The target was a Bbp16 family capsid cement protein from Desulfovibrio: MLFDAENLFSRDQAVTATAKSANTLDLGSGDHGPSERLSLVVCAVGFTAGSLTVEVHTADACSDAGVLTSPVTVASYPVSADALTAGGNVVVSRLPHGLKRYVCLNYAAATGEGTVAPAGGTITAGLVLDVPAEKTMPKA

The starting design was a helical minibinder of 78 residues: GYDFENMSYSEIRRVLEELAKKGEYSSEETRRAVRRIFRVLIKRMSKRSRRYLYWLWNELGADSPAFINFLIVILERV

Predicted starting complex, target first:
């Protein structure tokens, strides 16, 4: 369920090269799945260098270790070096359509000559539910 | 300070954005403000949203940069 300990893809995960999010989320058979208004939020803290592309991977099955079986990529969010080093919420997006039961993120780093690896920072990423207000607050 | 109990969600969000810009996530001033904001949100929000907020608090804590930044997104969506 989206409101248990498994709602974070990453908590303070250091990313210095291409890596899967530490956690894979199980969206279940659909009682509270993608029909809810959910946003992906990726928060970067402390990066001094590099860029990333955050990819959303999904599959019908995964290993006990959370490695997706035959995954598909349903979204990609480039994070420029300037955005990554500025930090904060570097991705805020509605959850894409087409998600299967299991979802993880892939933090893809550029490789090859002349590229700069991500350094110094951590990623915390998870799902944020639209929160309906039960009472109208006074306006400023 | 602030009178969070009488502030709108957008006003509270702006305070959180100011705190995030300062970058002093572990300061006592910031932790105190975040704790007060959390109490206000818990009183105002639905039972399902309260469960999510309690989970987020227990997972990240008041002095986590991610907690403040996730709250900013939550309040942007209300």
């Amino acid at each position: 369920m989206l409101f248990d300990a498994e709602n974070l893809f990453s908590r303070d995960q250091a990313v210095t090269a291409t890596a899967k999010s530490a956690n894979t989320l199980d969206l279940g058979s659909g009682d509270h799945g993608p029909s809810e208004r959910l946003s992906l939020v990726v928060c970067a803290v402390g990066f001094t260098a590099g860029s990333l592309t955050v990819e959303v991977h999904t599959a019908d099955a995964c290993s006990d270790a959370g490695v997706l079986t035959s995954p598909v990529t349903v979204a990609s969010y480039p994070v420029s070096a300037d955005a990554l080093t500025a930090g904060g919420n570097v991705v805020v997006s509605r959850l894409p359509h087409g998600l299967k039961r299991y979802v993880c993120l892939n933090y893809a780093a550029a490789t090859g000559e002349g590229t700069v690896a991500p350094a110094g920072g951590t990623i915390t990423a998870g799902l944020v539910l639209d929160v309906p207000a039960e009472k109208t607050m006074p306006k400023a | 300070g602030y009178d969070f109990e009488n502030m709108s969600y957008s006003e509270i969000r702006r305070v959180l954005e100011e705190l995030a810009k300062k970058g002093e996530y572990s300061s006592e001033e910031t932790r105190r403000a975040v704790r007060r904001i959390f109490r206000v949100l818990i009183k105002r929000m639905s039972k399902r949203s309260r469960r999510y907020l309690y989970w987020l608090w227990n997972e990240l804590g008041a002095d986590s940069p991610a907690f403040i930044n996730f709250l900013i997104v939550i309040l942007e969506r209300v």

The site combined a largely nonpolar face of strands, including target V41, C43, V45, V92 and T124 to L129, with the loops around it. Binder helix 4 lay against the strands, helix 3 reached target L8 and R11, and helices 1 and 2 met the target's C-terminal tail. All structures and binding effects described here were computed, not measured, and may be mistaken. Each step was compared with the reference, the best design up to that point.

In the first step, for M45->Q with L60->E, predicted binding to the target was far lower. Binder M45, in a loop, had rested on target V131, and binder L60, in helix 3, on target R11. The variant could not be placed reliably, so its contacts were unknown. Both mutations made a nonpolar contact residue polar, a plausible cost, but this step could not divide the blame.

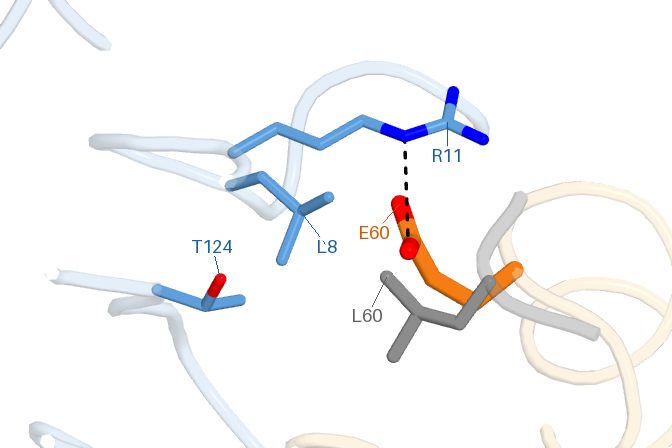
Binder L60->E near target L8, R11 and T124, with the old side chain gray, the new one orange and target residues blue. Only one of the repeated predictions is pictured each time, with dashes for its possible hydrogen bonds; the text follows the consensus of the predictions, so the two can differ.

When the binder underwent Y9->L and V73->A, its complex was predicted to form about as readily, and the reference was kept. In binder helix 1, leucine gave up the tyrosine's contacts with target A133 and M137. In helix 4, alanine still met target V41 and V92 but fell short of V128. The lost contacts appeared dispensable in this setting.

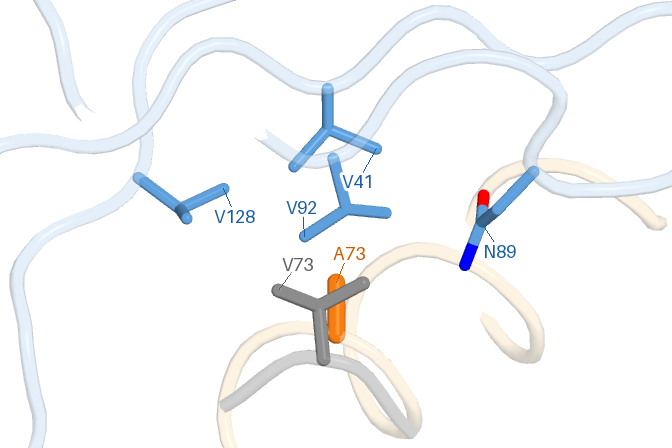
Binder V73->A with target V41, N89, V92 and V128.

The R48->Q mutation in helix 3 spared predicted affinity but brought no clear gain, and was not retained. The arginine had formed a salt bridge with target E36 and leaned on L129, whereas glutamine only grazed target F3. The ion pair was probably worth little, as is common where water competes for both charges.

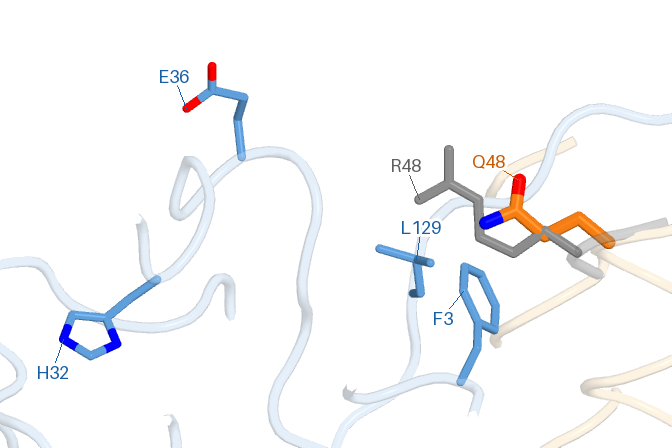
Binder R48->Q with target F3, H32, E36 and L129.

With R48->T instead, the modelled complex was about as stable as before, and the starting design remained the reference. Threonine settled against target F3 in place of E36 and L129. Two different neutral residues had now served about as well as arginine, suggesting that this position needed no positive charge.

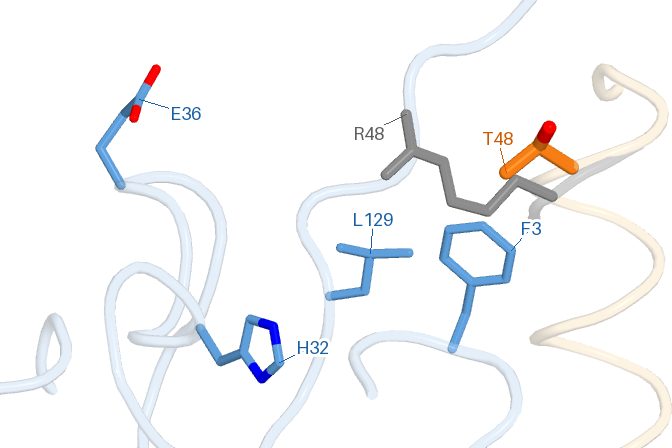
Binder R48->T with target F3, H32, E36 and L129.

The pairing of F70->Y and I74->A in helix 4 marked a steep decline from the reference in predicted affinity. Binder F70 had nestled among target L8, V41, T124, A125, G126 and V128, while binder I74 covered target V128 and V131. No dependable arrangement emerged for the variant. Burying a hydroxyl without a partner could have been costly, as could removing the isoleucine's bulk.

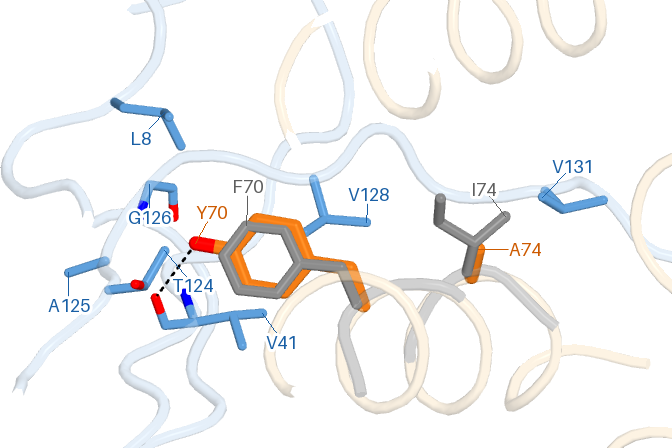
Binder F70->Y and I74->A with target L8, V41, T124, A125, G126, V128 and V131.

For S49->G with Y54->R, both in helix 3, predicted binding was higher, and this variant became the reference. Serine had sat against target V131, which glycine merely brushed, and binder position 54 made no lasting target contact in either form. Elsewhere, binder R44 gained a backbone-to-backbone hydrogen bond with target E134, and binder S46 came against target P132, hydrogen bonding to its backbone. Binder Y9 lost target M137. Removing the serine side chain may have let the target's tail settle more favorably, although neither mutation was tested alone.

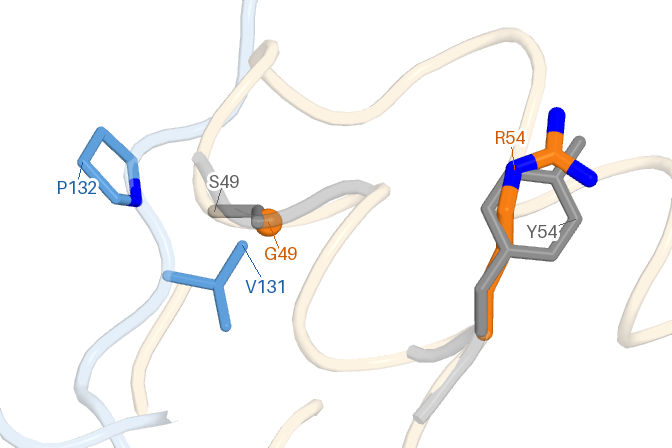
Binder S49->G and Y54->R with target V131 and P132.

When the binder underwent T30->Y in helix 2, its complex was expected to form more readily, and the mutation joined the previous pair in the reference. Neither threonine nor tyrosine held a steady contact with the target. Binder Y9 regained target M137 and binder A66 reached target C43, while binder W55 lost a hydrogen bond to the backbone of target A5. The effect was presumably indirect, and these shifts did not clearly explain it.

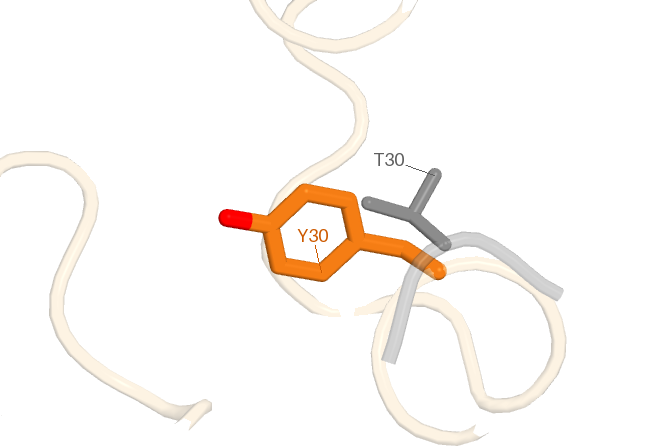
Binder T30->Y, with no target residue near enough to be drawn.

The E11->D and L60->K mutations severely compromised predicted affinity. Binder E11, in helix 1, had only skimmed target K139, whereas binder L60 had lain against target R11. The variant had no trustworthy placement on the target. Repulsion between the lysine and that arginine was conceivable, as was loss of the leucine's nonpolar contact, but a contribution from the aspartate could not be excluded.

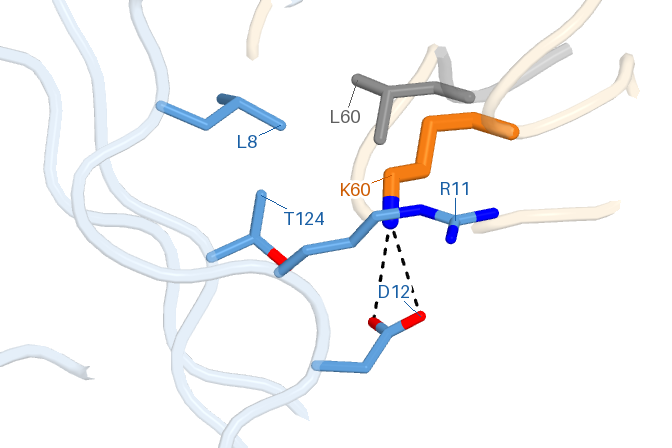
Binder L60->K with target L8, R11, D12 and T124.

Once the binder acquired V78->Q at its C-terminus, the modelled complex was less stable. Valine had made only glancing contact with target V131 and A133. Glutamine hydrogen bonded to the backbone of both and pressed against A133, so the contacts alone did not explain the decline. The new bonds perhaps failed to repay the cost of desolvating and ordering a flexible amide.

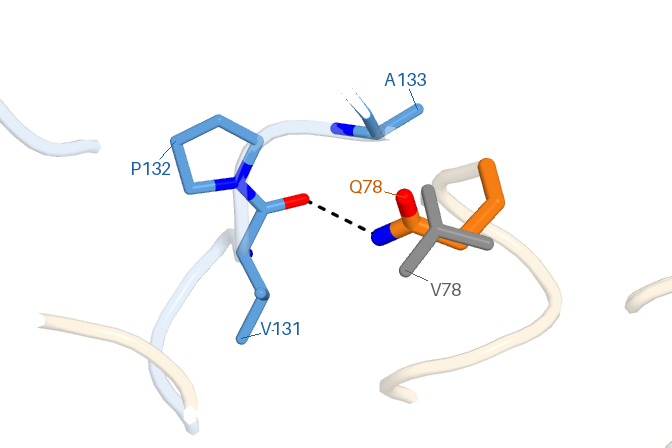
Binder V78->Q with target V131, P132 and A133.

The prediction for E59->N, in helix 3, was a decline in affinity from the reference. Both residues hydrogen bonded through their backbone to target R11, and the starting design's salt bridge to that arginine was already absent from the reference. With the direct contact unchanged, a loss of longer-range attraction between the glutamate and target R11 was one possible cause.

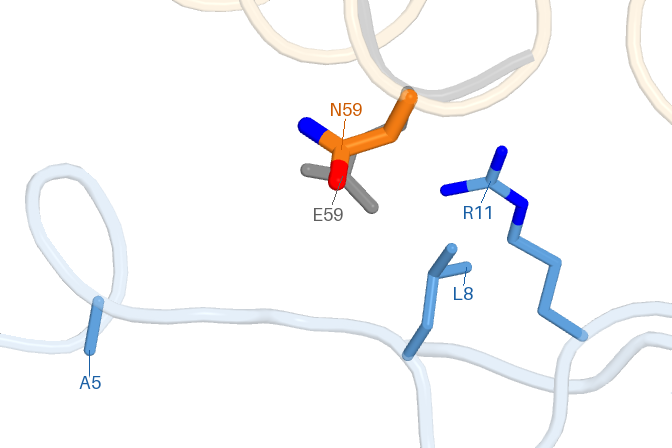
Binder E59->N with target A5, L8 and R11.

For L60->E on its own, predicted binding was far lower. Glutamate replaced the leucine's packing against target R11 with a salt bridge, while binder R44, S46 and A66 lost their packing with target M137, P132 and C43, respectively. This mutation could therefore have sufficed to cause the decline in the first step. Since variants with either charge here had fared badly, the likeliest inference was that the position needed a nonpolar side chain. An arginine offers methylene groups and a flat face for packing, and an opposite charge is not always its best partner.

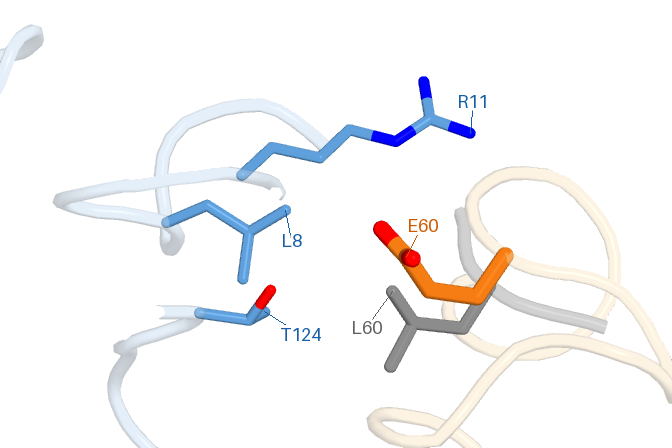
Binder L60->E as a single mutation, with target L8, R11 and T124.

When the binder underwent F70->W and V78->M, its complex was predicted to form far less readily. Tryptophan kept the phenylalanine's target neighbors, and methionine lightly touched target V131, P132 and A133. Binder I74 gained target V131, but packing was lost between binder V73 and target V128 and between binder S46 and target P132. The larger ring may have shifted helix 4 on the strands, though its effect was not separated from that of the methionine.

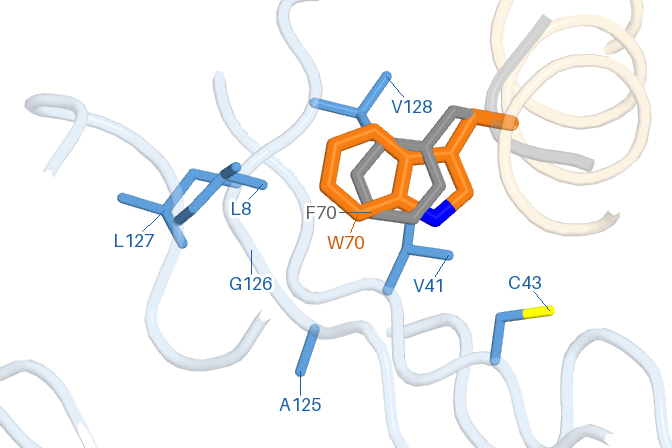
Binder F70->W with target L8, V41, C43, A125, G126, L127 and V128.

The W55->R and N69->S mutations greatly weakened computed affinity. In binder helix 3, tryptophan had covered target N7 and L8, whereas arginine turned to target D4 and hydrogen bonded to the backbone of F3. In helix 4, serine preserved the contact with target C43 and the backbone hydrogen bond to N89, but no longer packed against N89. Binder Y52 also lost target L129. Thinner packing at either mutated position could have accounted for the decline.

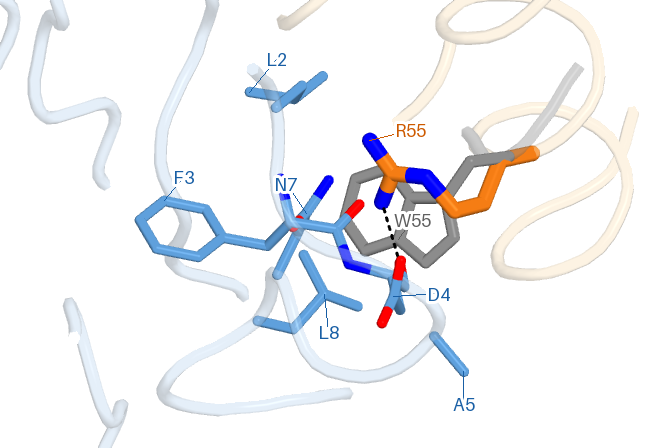
Binder W55->R with target L2, F3, D4, A5, N7 and L8.

Once the binder acquired R48->H and F70->L, the modelled complex was far less stable. Binder R48, by now only just reaching target S35 and E36, gave way to a histidine resting on target L2. Leucine retained only target V41 from the phenylalanine's broad footprint. Binder E59 gained a salt bridge to target R11, but binder Y9, S46 and Y52 all lost packing. Given the earlier tolerance at position 48, loss of the aromatic ring seemed the more probable cause.

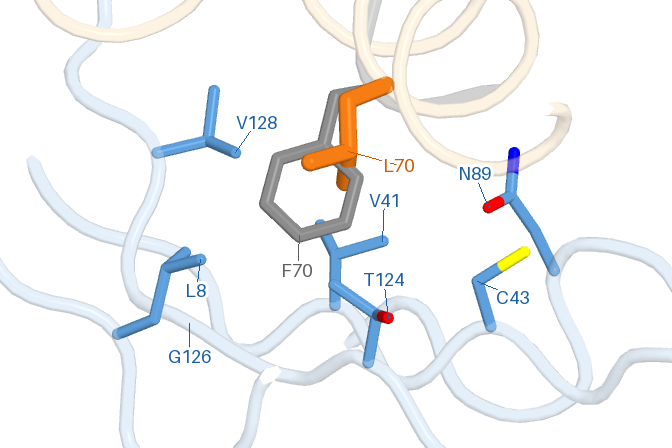
Binder F70->L with target L8, V41, C43, N89, T124, G126 and V128.

The combination of S8->W and W55->V marked a large drop from the reference in expected affinity. Binder S8, in a loop, had lain against target K139, and binder W55 against target N7 and L8. The variant's position was too uncertain to assign contacts. Both variants lacking W55 had fared badly, consistent with a need for its broad ring, although each carried a second mutation.

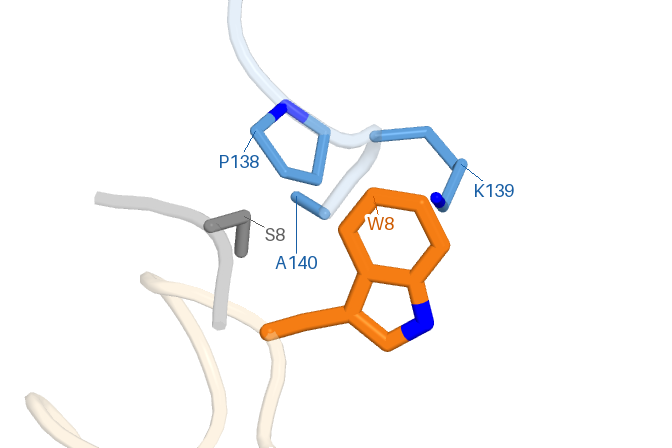
Binder S8->W, with the variant laid onto the reference pose, near target P138, K139 and A140.

For G49->T with E59->K, predicted binding was lower. Threonine restored packing against target V131, which binder V78 also engaged, and lysine kept the backbone hydrogen bond to target R11. However, binder S46, F70 and V73 lost packing with target P132, L8 and V128, respectively. Added bulk at position 49 may have disturbed the fit, or the lysine may have been repelled by target R11. Either reading agreed with earlier steps.

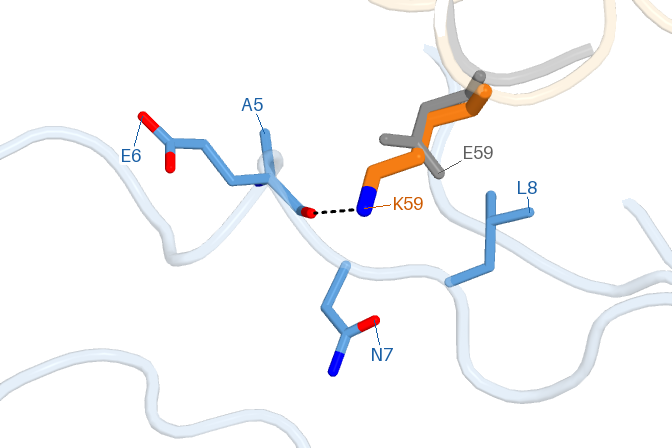
Binder E59->K with target A5, E6, N7 and L8.

The best design overall carried S49->G, Y54->R and T30->Y, had a confidently modelled interface, and was predicted to bind far better than the start: GYDFENMSYSEIRRVLEELAKKGEYSSEEYRRAVRRIFRVLIKRMSKRGRRYLRWLWNELGADSPAFINFLIVILERV

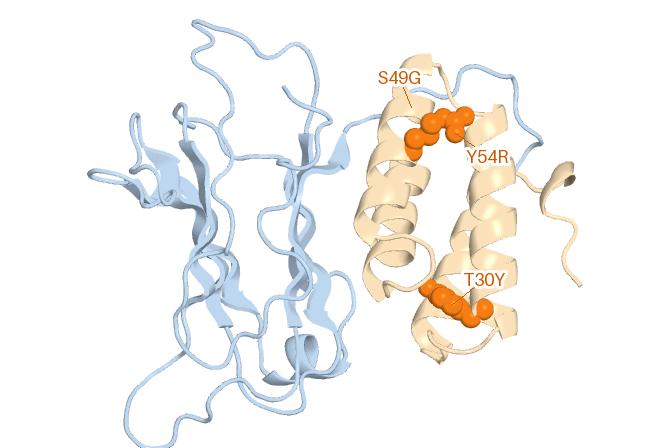
The final complex, with the target pale blue, the binder pale orange and the side chains that differ from the start as orange spheres.

The predictions favored a binder that covered the target's strands with closely fitted nonpolar groups. Binder F70 lay at the center, supported by P65, A66, N69, V73 and I74, with R77 bonding to target S39 and D130. Variants with tyrosine, tryptophan or leucine at position 70 all fared much worse, though always alongside another mutation. In binder helix 3, the favored residues were Y52, hydrogen bonded to the backbone of target L127, a large aromatic at 55 over target N7 and L8, and glutamate at 59 and leucine at 60 beside target R11.

Along the target's tail, the predictions favored binder S46 against target P132, an arrangement that arrived with glycine at 49 and arginine at 54 together. Tyrosine at binder position 30 helped from outside the interface, while position 48 tolerated neutral polar residues. The changes to avoid in the binder were a charge at 60, loss of the acid at 59, glutamine at 78 and, less certainly, replacement of F70 or W55. At this site, an added hydrogen bond or salt bridge did not ensure better predicted binding, and preserving the nonpolar fit appeared to matter more.